Side-chain swaps in a minibinder against the bacterial ribonuclease VapC

Target sequence: MKYLLDTNVLVDYLRKNVRINEDVLESGAGISILTQGELYYGAFKSKAPEVNLVLIDDMISEYGFPVIDIDDKAVLEYARVKANLEEKGKRLEDLDLLIAASALSIKLTLVTRNVKHFERIKGLKLLRV

Starting binder, 63 residues: MTREERIDAIAEVFRRLYKKYKGEHDVDSERFKKRARRVAERFVARGFTPEEFERLLRAFFEN

The site on VapC had two parts. One was a helix carrying hydrophobic V51, V54 and L55 among acidic E50, D57, D58 and E62. The other was a helix end and loop running from Y13 to R19. The binder faced the acids with arginines from its second helix, covered the hydrophobic surface with F43, L56 and F60, and reached the loop with K22. All structures and binding effects here came from computation, so treat them as plausible guesses rather than measurements.

Each mutant was built on the running best, initially the starting binder, and compared with it.

1. V39I lengthened a valine in binder helix 2 that lay against target D58. Predicted binding held steady. The isoleucine kept that contact, and binder L56 picked up target A48. There seemed to be room for the extra carbon but little to gain from it, and the swap was not kept.

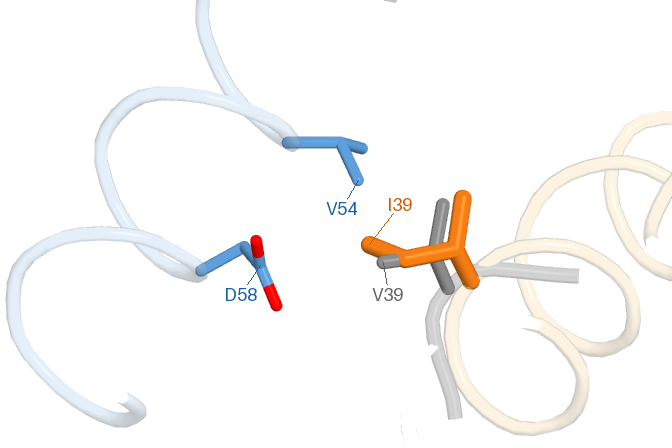
V39I beside target V54 and D58, with the old side chain gray, the new one orange and target residues blue. Only one of the repeated predictions is pictured each time, with dashes for its possible hydrogen bonds; some don't hold up in repeat predictions, and the text doesn't count them.

2. F60W enlarged a ring in binder helix 3 that sat among target L14, R15, N52 and L55, with its backbone hydrogen-bonded to R15. The complex was predicted to form less readily. Tryptophan kept those neighbors but traded the R15 bond for one to N52, and binder G23 lost its bond to target R19. The larger ring may have shifted how the backbone sat.

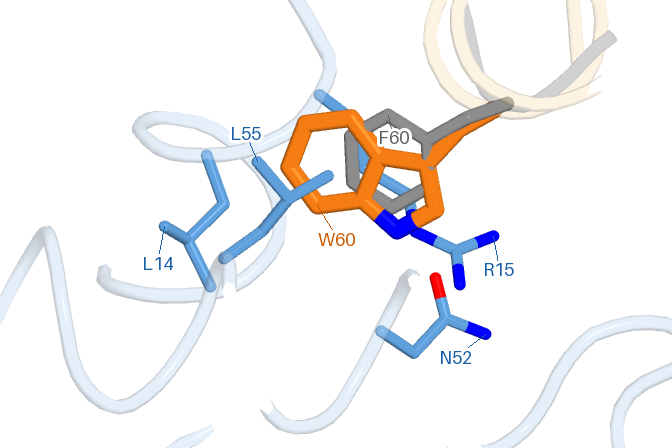
F60W with target L14, R15, N52 and L55.

3. V39H put a polar ring in place of the binder valine touching target D58. It severely impaired modelled binding. The binder could no longer be placed reliably, so there were no new contacts to read. Since isoleucine had been tolerated, this spot probably needed a compact, nonpolar side chain.

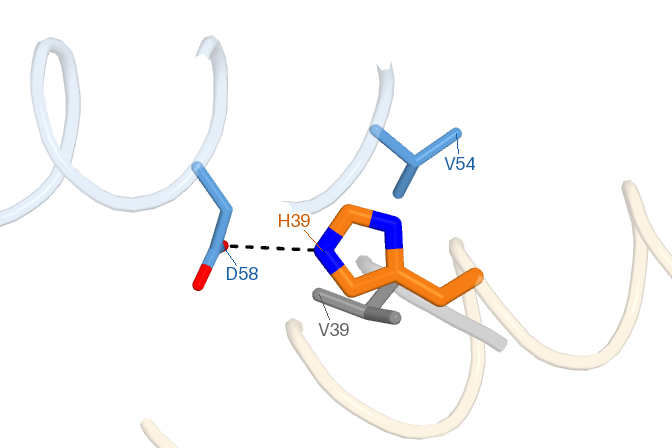
V39H with target V54 and D58.

4. K22Q removed the charge from a lysine in binder helix 1 that rested on target Y13 and hydrogen-bonded to the backbone of Y13 and K16. Computed binding was about level, although the binder shifted. Glutamine lay against target R15 and K16 and bonded to the R15 backbone, while binder F14 reached target L55 and binder Y18 bonded to the backbone of target L14. These gains may have offset lost links to target R19 and E62. Lysine stayed.

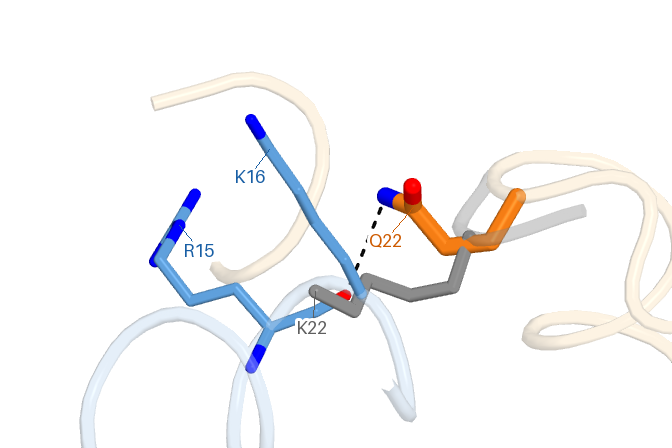
K22Q near target R15 and K16, with the old binder overlaid on the new pose.

5. L57F replaced a leucine in binder helix 3 that only grazed target L55. This mutant was expected to bind less readily. The ring made fuller contact with L55, but binder R31 lost its hydrogen bond to the backbone of target E62. The added bulk may have cost more in overall fit than it earned locally.

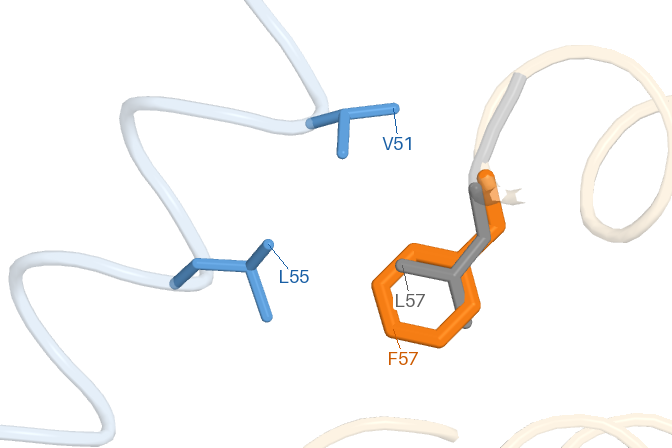
L57F beside target V51 and L55.

6. F60Y added a hydroxyl to the binder ring lodged among target L14, R15, N52 and L55. The swap weakened predicted binding. Tyrosine bonded to the target's L14 backbone and kept the backbone bond to R15, but its ring now lay against V51, N52 and L55. Binder K22 and G23 lost their hydrogen bonds to the target, suggesting that accommodating the hydroxyl disturbed the hold on the loop.

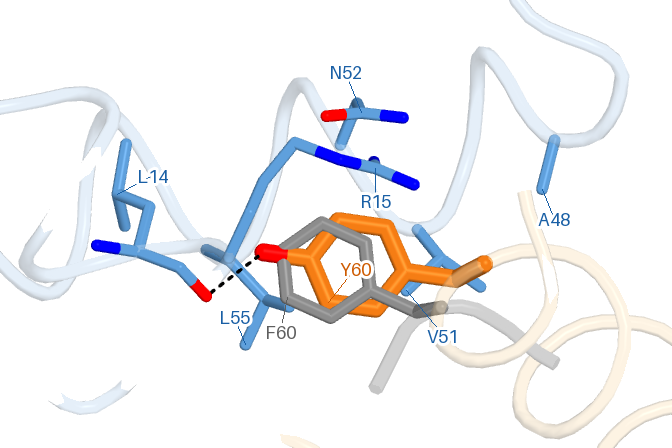
F60Y among target L14, R15, A48, V51, N52 and L55.

7. F43H changed the ring in binder helix 2 that covered target V51 and V54. Modelled affinity was lower. Histidine still touched both valines, and contacts appeared nearby with target A48, E50 and V51, but binder R31 and R38 each lost a link to target E62. A polar ring was probably a poorer cover for the valines.

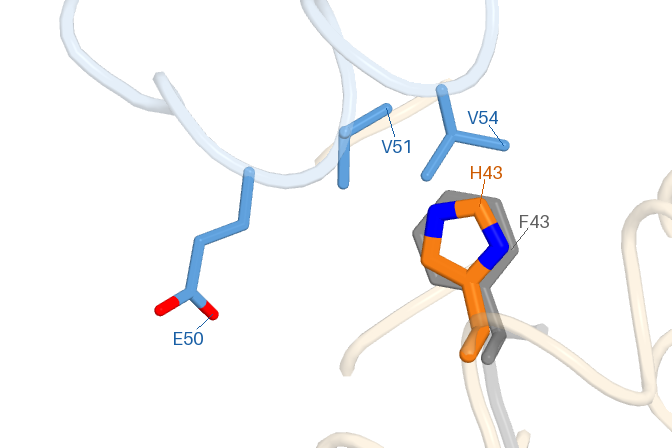
F43H with target E50, V51 and V54.

8. R31K exchanged an arginine in binder helix 2 that made a salt bridge to target E62 and a hydrogen bond to its backbone. The complex was predicted to form about as readily. Lysine kept only the salt bridge, which suggested that charge was the useful part. Elsewhere, binder K22 gained a bond to the backbone of target V18, and binder G23 lost its bond to target R19. The running best did not change.

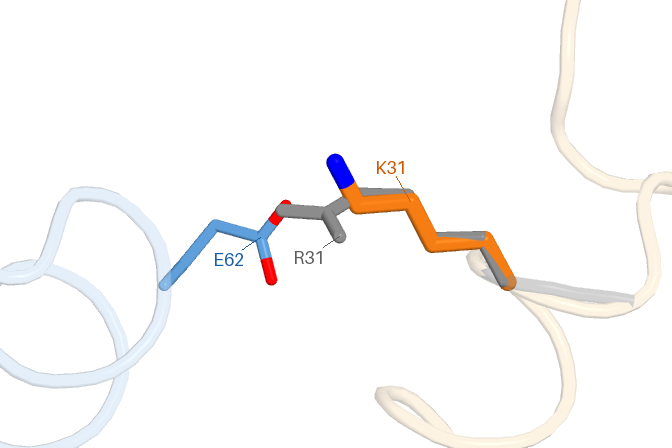
R31K next to target E62.

9. R38K made the same exchange two turns along the binder helix, at another arginine paired with target E62. It improved predicted binding and became the running best. The lysine only brushed target S61, but binder R35 now formed a salt bridge to target E62 as well as D58. Taking away one arginine may have let its neighbor make better use of the acids.

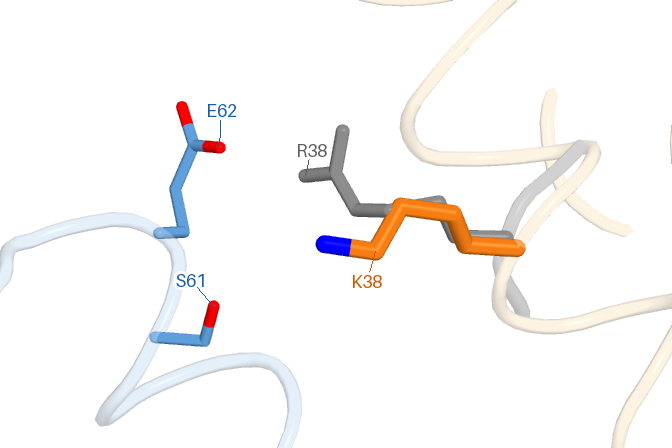
R38K with target S61 and E62.

10. F48Y added a hydroxyl to a binder loop residue resting on target E50. Computed binding was steady relative to the R38K design. Tyrosine made only a glancing contact with E50, and its hydroxyl apparently found nothing useful to do. The swap was left out.

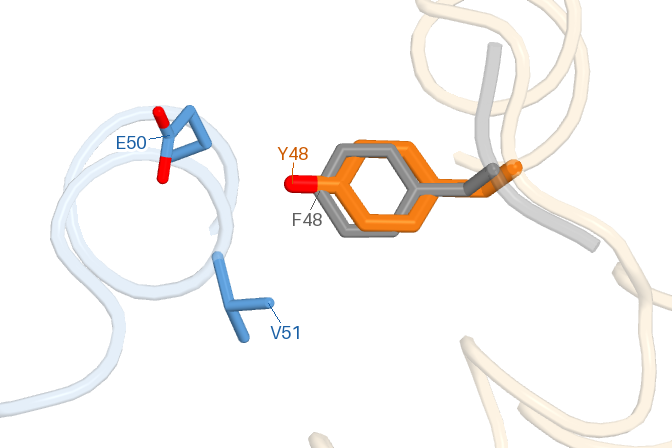
F48Y beside target E50 and V51.

11. Y18L shrank a tyrosine in binder helix 1 that made marginal contact with target L55 and D58. The complex was expected to form less readily. Leucine had no consistent contact with the target, though binder L57 settled against target L55. The tyrosine may have supported the binder's own packing, which interface contacts would not reveal.

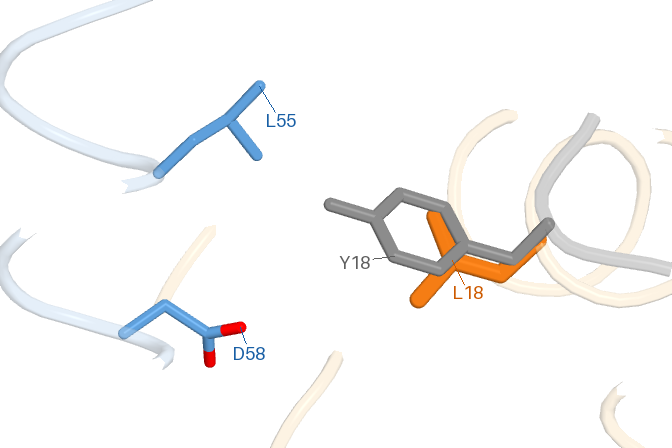
Y18L with target L55 and D58.

12. L57I moved the branch point of the binder leucine that skimmed target L55. It impaired modelled binding. Like phenylalanine before it, isoleucine touched L55 more fully, so the contacts did not explain the loss. Leucine may simply have fitted helix 3 better, as it generally favors helices more than either replacement.

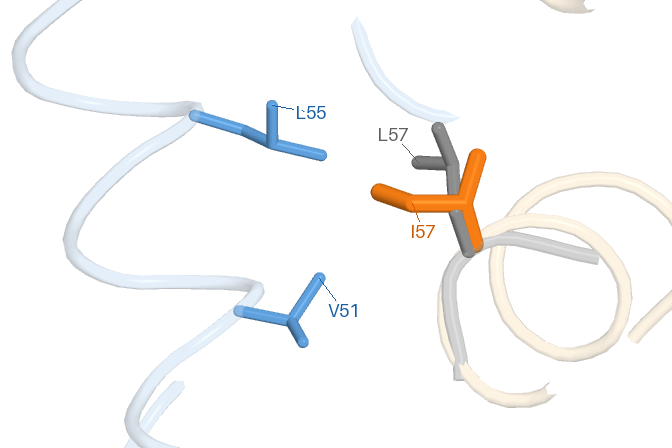
L57I near target V51 and L55.

13. R35F replaced the arginine in binder helix 2 that lay along target D58 and E62 and formed salt bridges to both. Predicted binding was much lower. No dependable arrangement of the complex emerged. The likely cause was an uncharged ring facing two carboxylates that had lost a positive partner.

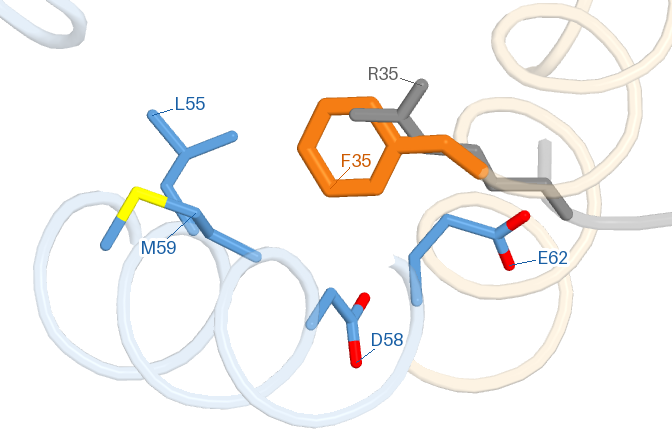
R35F with target L55, D58, M59 and E62.

14. F60W was tried on the R38K design, where binder F60 still sat among target L14, R15, N52 and L55. This time the complex was predicted to form far less readily. Tryptophan kept the backbone bond to target R15 but left L14 and reached M59. Binder L57 gained target L55, while binder F48 came off target E50. Both tryptophan mutants pointed to a pocket better sized for phenylalanine.

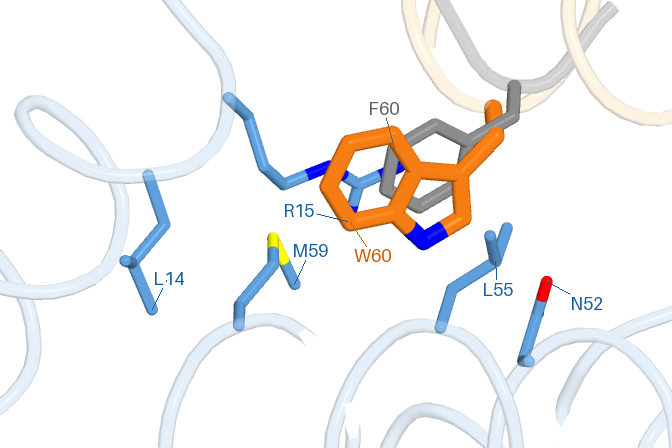
F60W among target L14, R15, N52, L55 and M59.

15. L56D put an acid in place of a leucine in binder helix 3 that touched target A48 and V51. The swap strengthened computed binding and joined R38K in the running best. Aspartate kept both contacts, and binder F60 gained target V51. No salt bridge appeared to explain a benefit from the charge, though the shorter side chain may have let F60 settle closer.

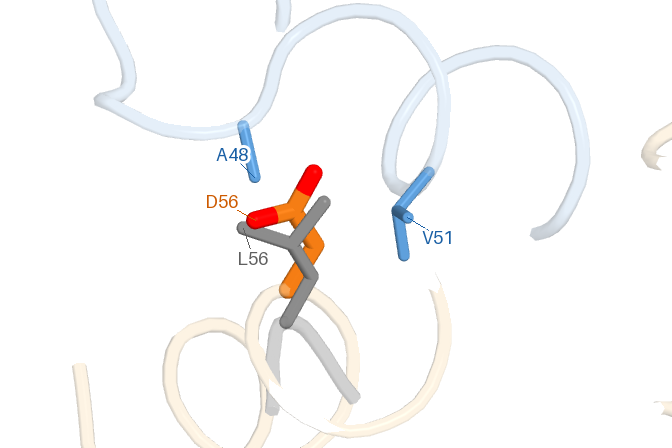
L56D beside target A48 and V51.

16. K22W put a large ring where the binder lysine rested on target Y13 and bonded to the backbone of Y13 and K16. Expected affinity fell. Tryptophan lay against target Y13, L14 and N17, and its backbone bonded to N17, but the lysine's bonds were gone and binder F60 stopped packing against target R15. A slim hydrogen-bond donor such as lysine or glutamine probably suited this stretch of backbone better.

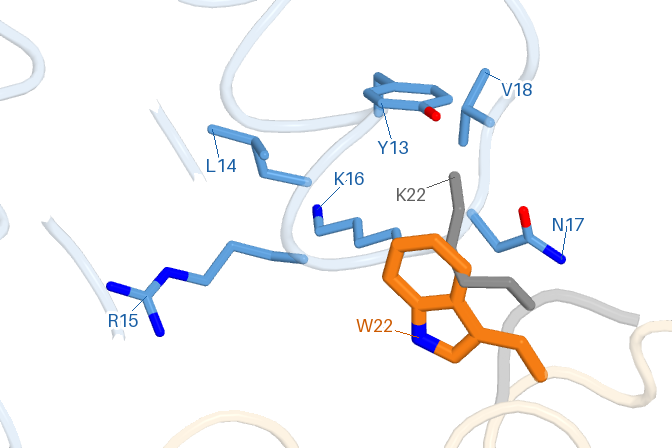
K22W along target Y13 through V18.

17. F48Y was tried again, now alongside R38K and L56D, with binder F48 still resting on target E50. The modelled complex formed about as readily. Tyrosine held that contact and binder R46 also reached E50, while binder D56 lost target V51. The hydroxyl again seemed to add nothing overall, and phenylalanine stayed.

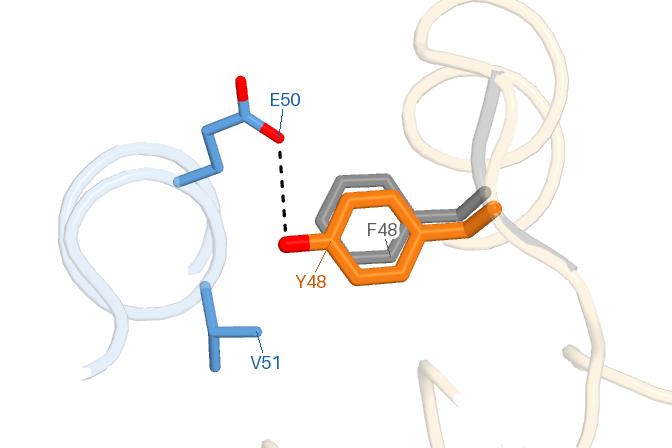
F48Y with target E50 and V51.

18. F43M put a flexible, nonpolar chain in place of the binder ring, which by now touched target E50, V51 and V54. It improved predicted binding and was kept. Methionine covered both valines, and binder F48 and F53 closed onto target V51 as binder F60 left it. Unlike histidine, it kept this position hydrophobic, and its slimmer shape probably let the neighboring rings repack.

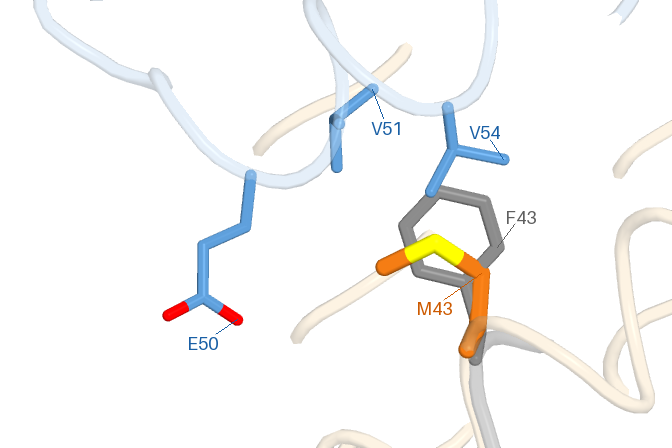
F43M beside target E50, V51 and V54.

The best design overall carried R38K, L56D and F43M. It was predicted to bind far better than the starting binder, with a confidently modelled interface.

Final sequence: MTREERIDAIAEVFRRLYKKYKGEHDVDSERFKKRARKVAERMVARGFTPEEFERDLRAFFEN

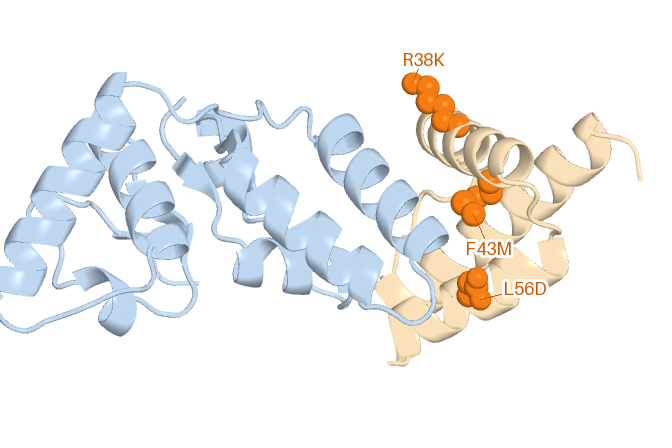
The final complex, with the target pale blue, the binder pale orange and the side chains changed from the start as orange spheres.

So what did VapC want from a binder? Along its acidic residues, the predictions favored positive side chains. In the final design, binder R35 paired with target D58, binder R31 with target E62, and binder R46 with target E50. Lysine did as well as arginine at binder position 31 and better at 38. At the target's loop, they favored a slender hydrogen-bond donor in binder position 22, either lysine or glutamine.

Over the hydrophobic surface, the predictions favored fit over bulk. That meant phenylalanine at binder position 60 against target L14, R15, N52 and L55, methionine at 43 over target V51 and V54, and valine or isoleucine at 39. Binder position 48 accepted phenylalanine or tyrosine, and 56 did better with a short aspartate than with leucine. Binder Y18 and L57 were worth keeping despite hardly touching the target.

The binder swaps to avoid, by these predictions, were histidine at 39 or 43, an aromatic ring in place of K22 or R35, and a larger or more polar ring at 60.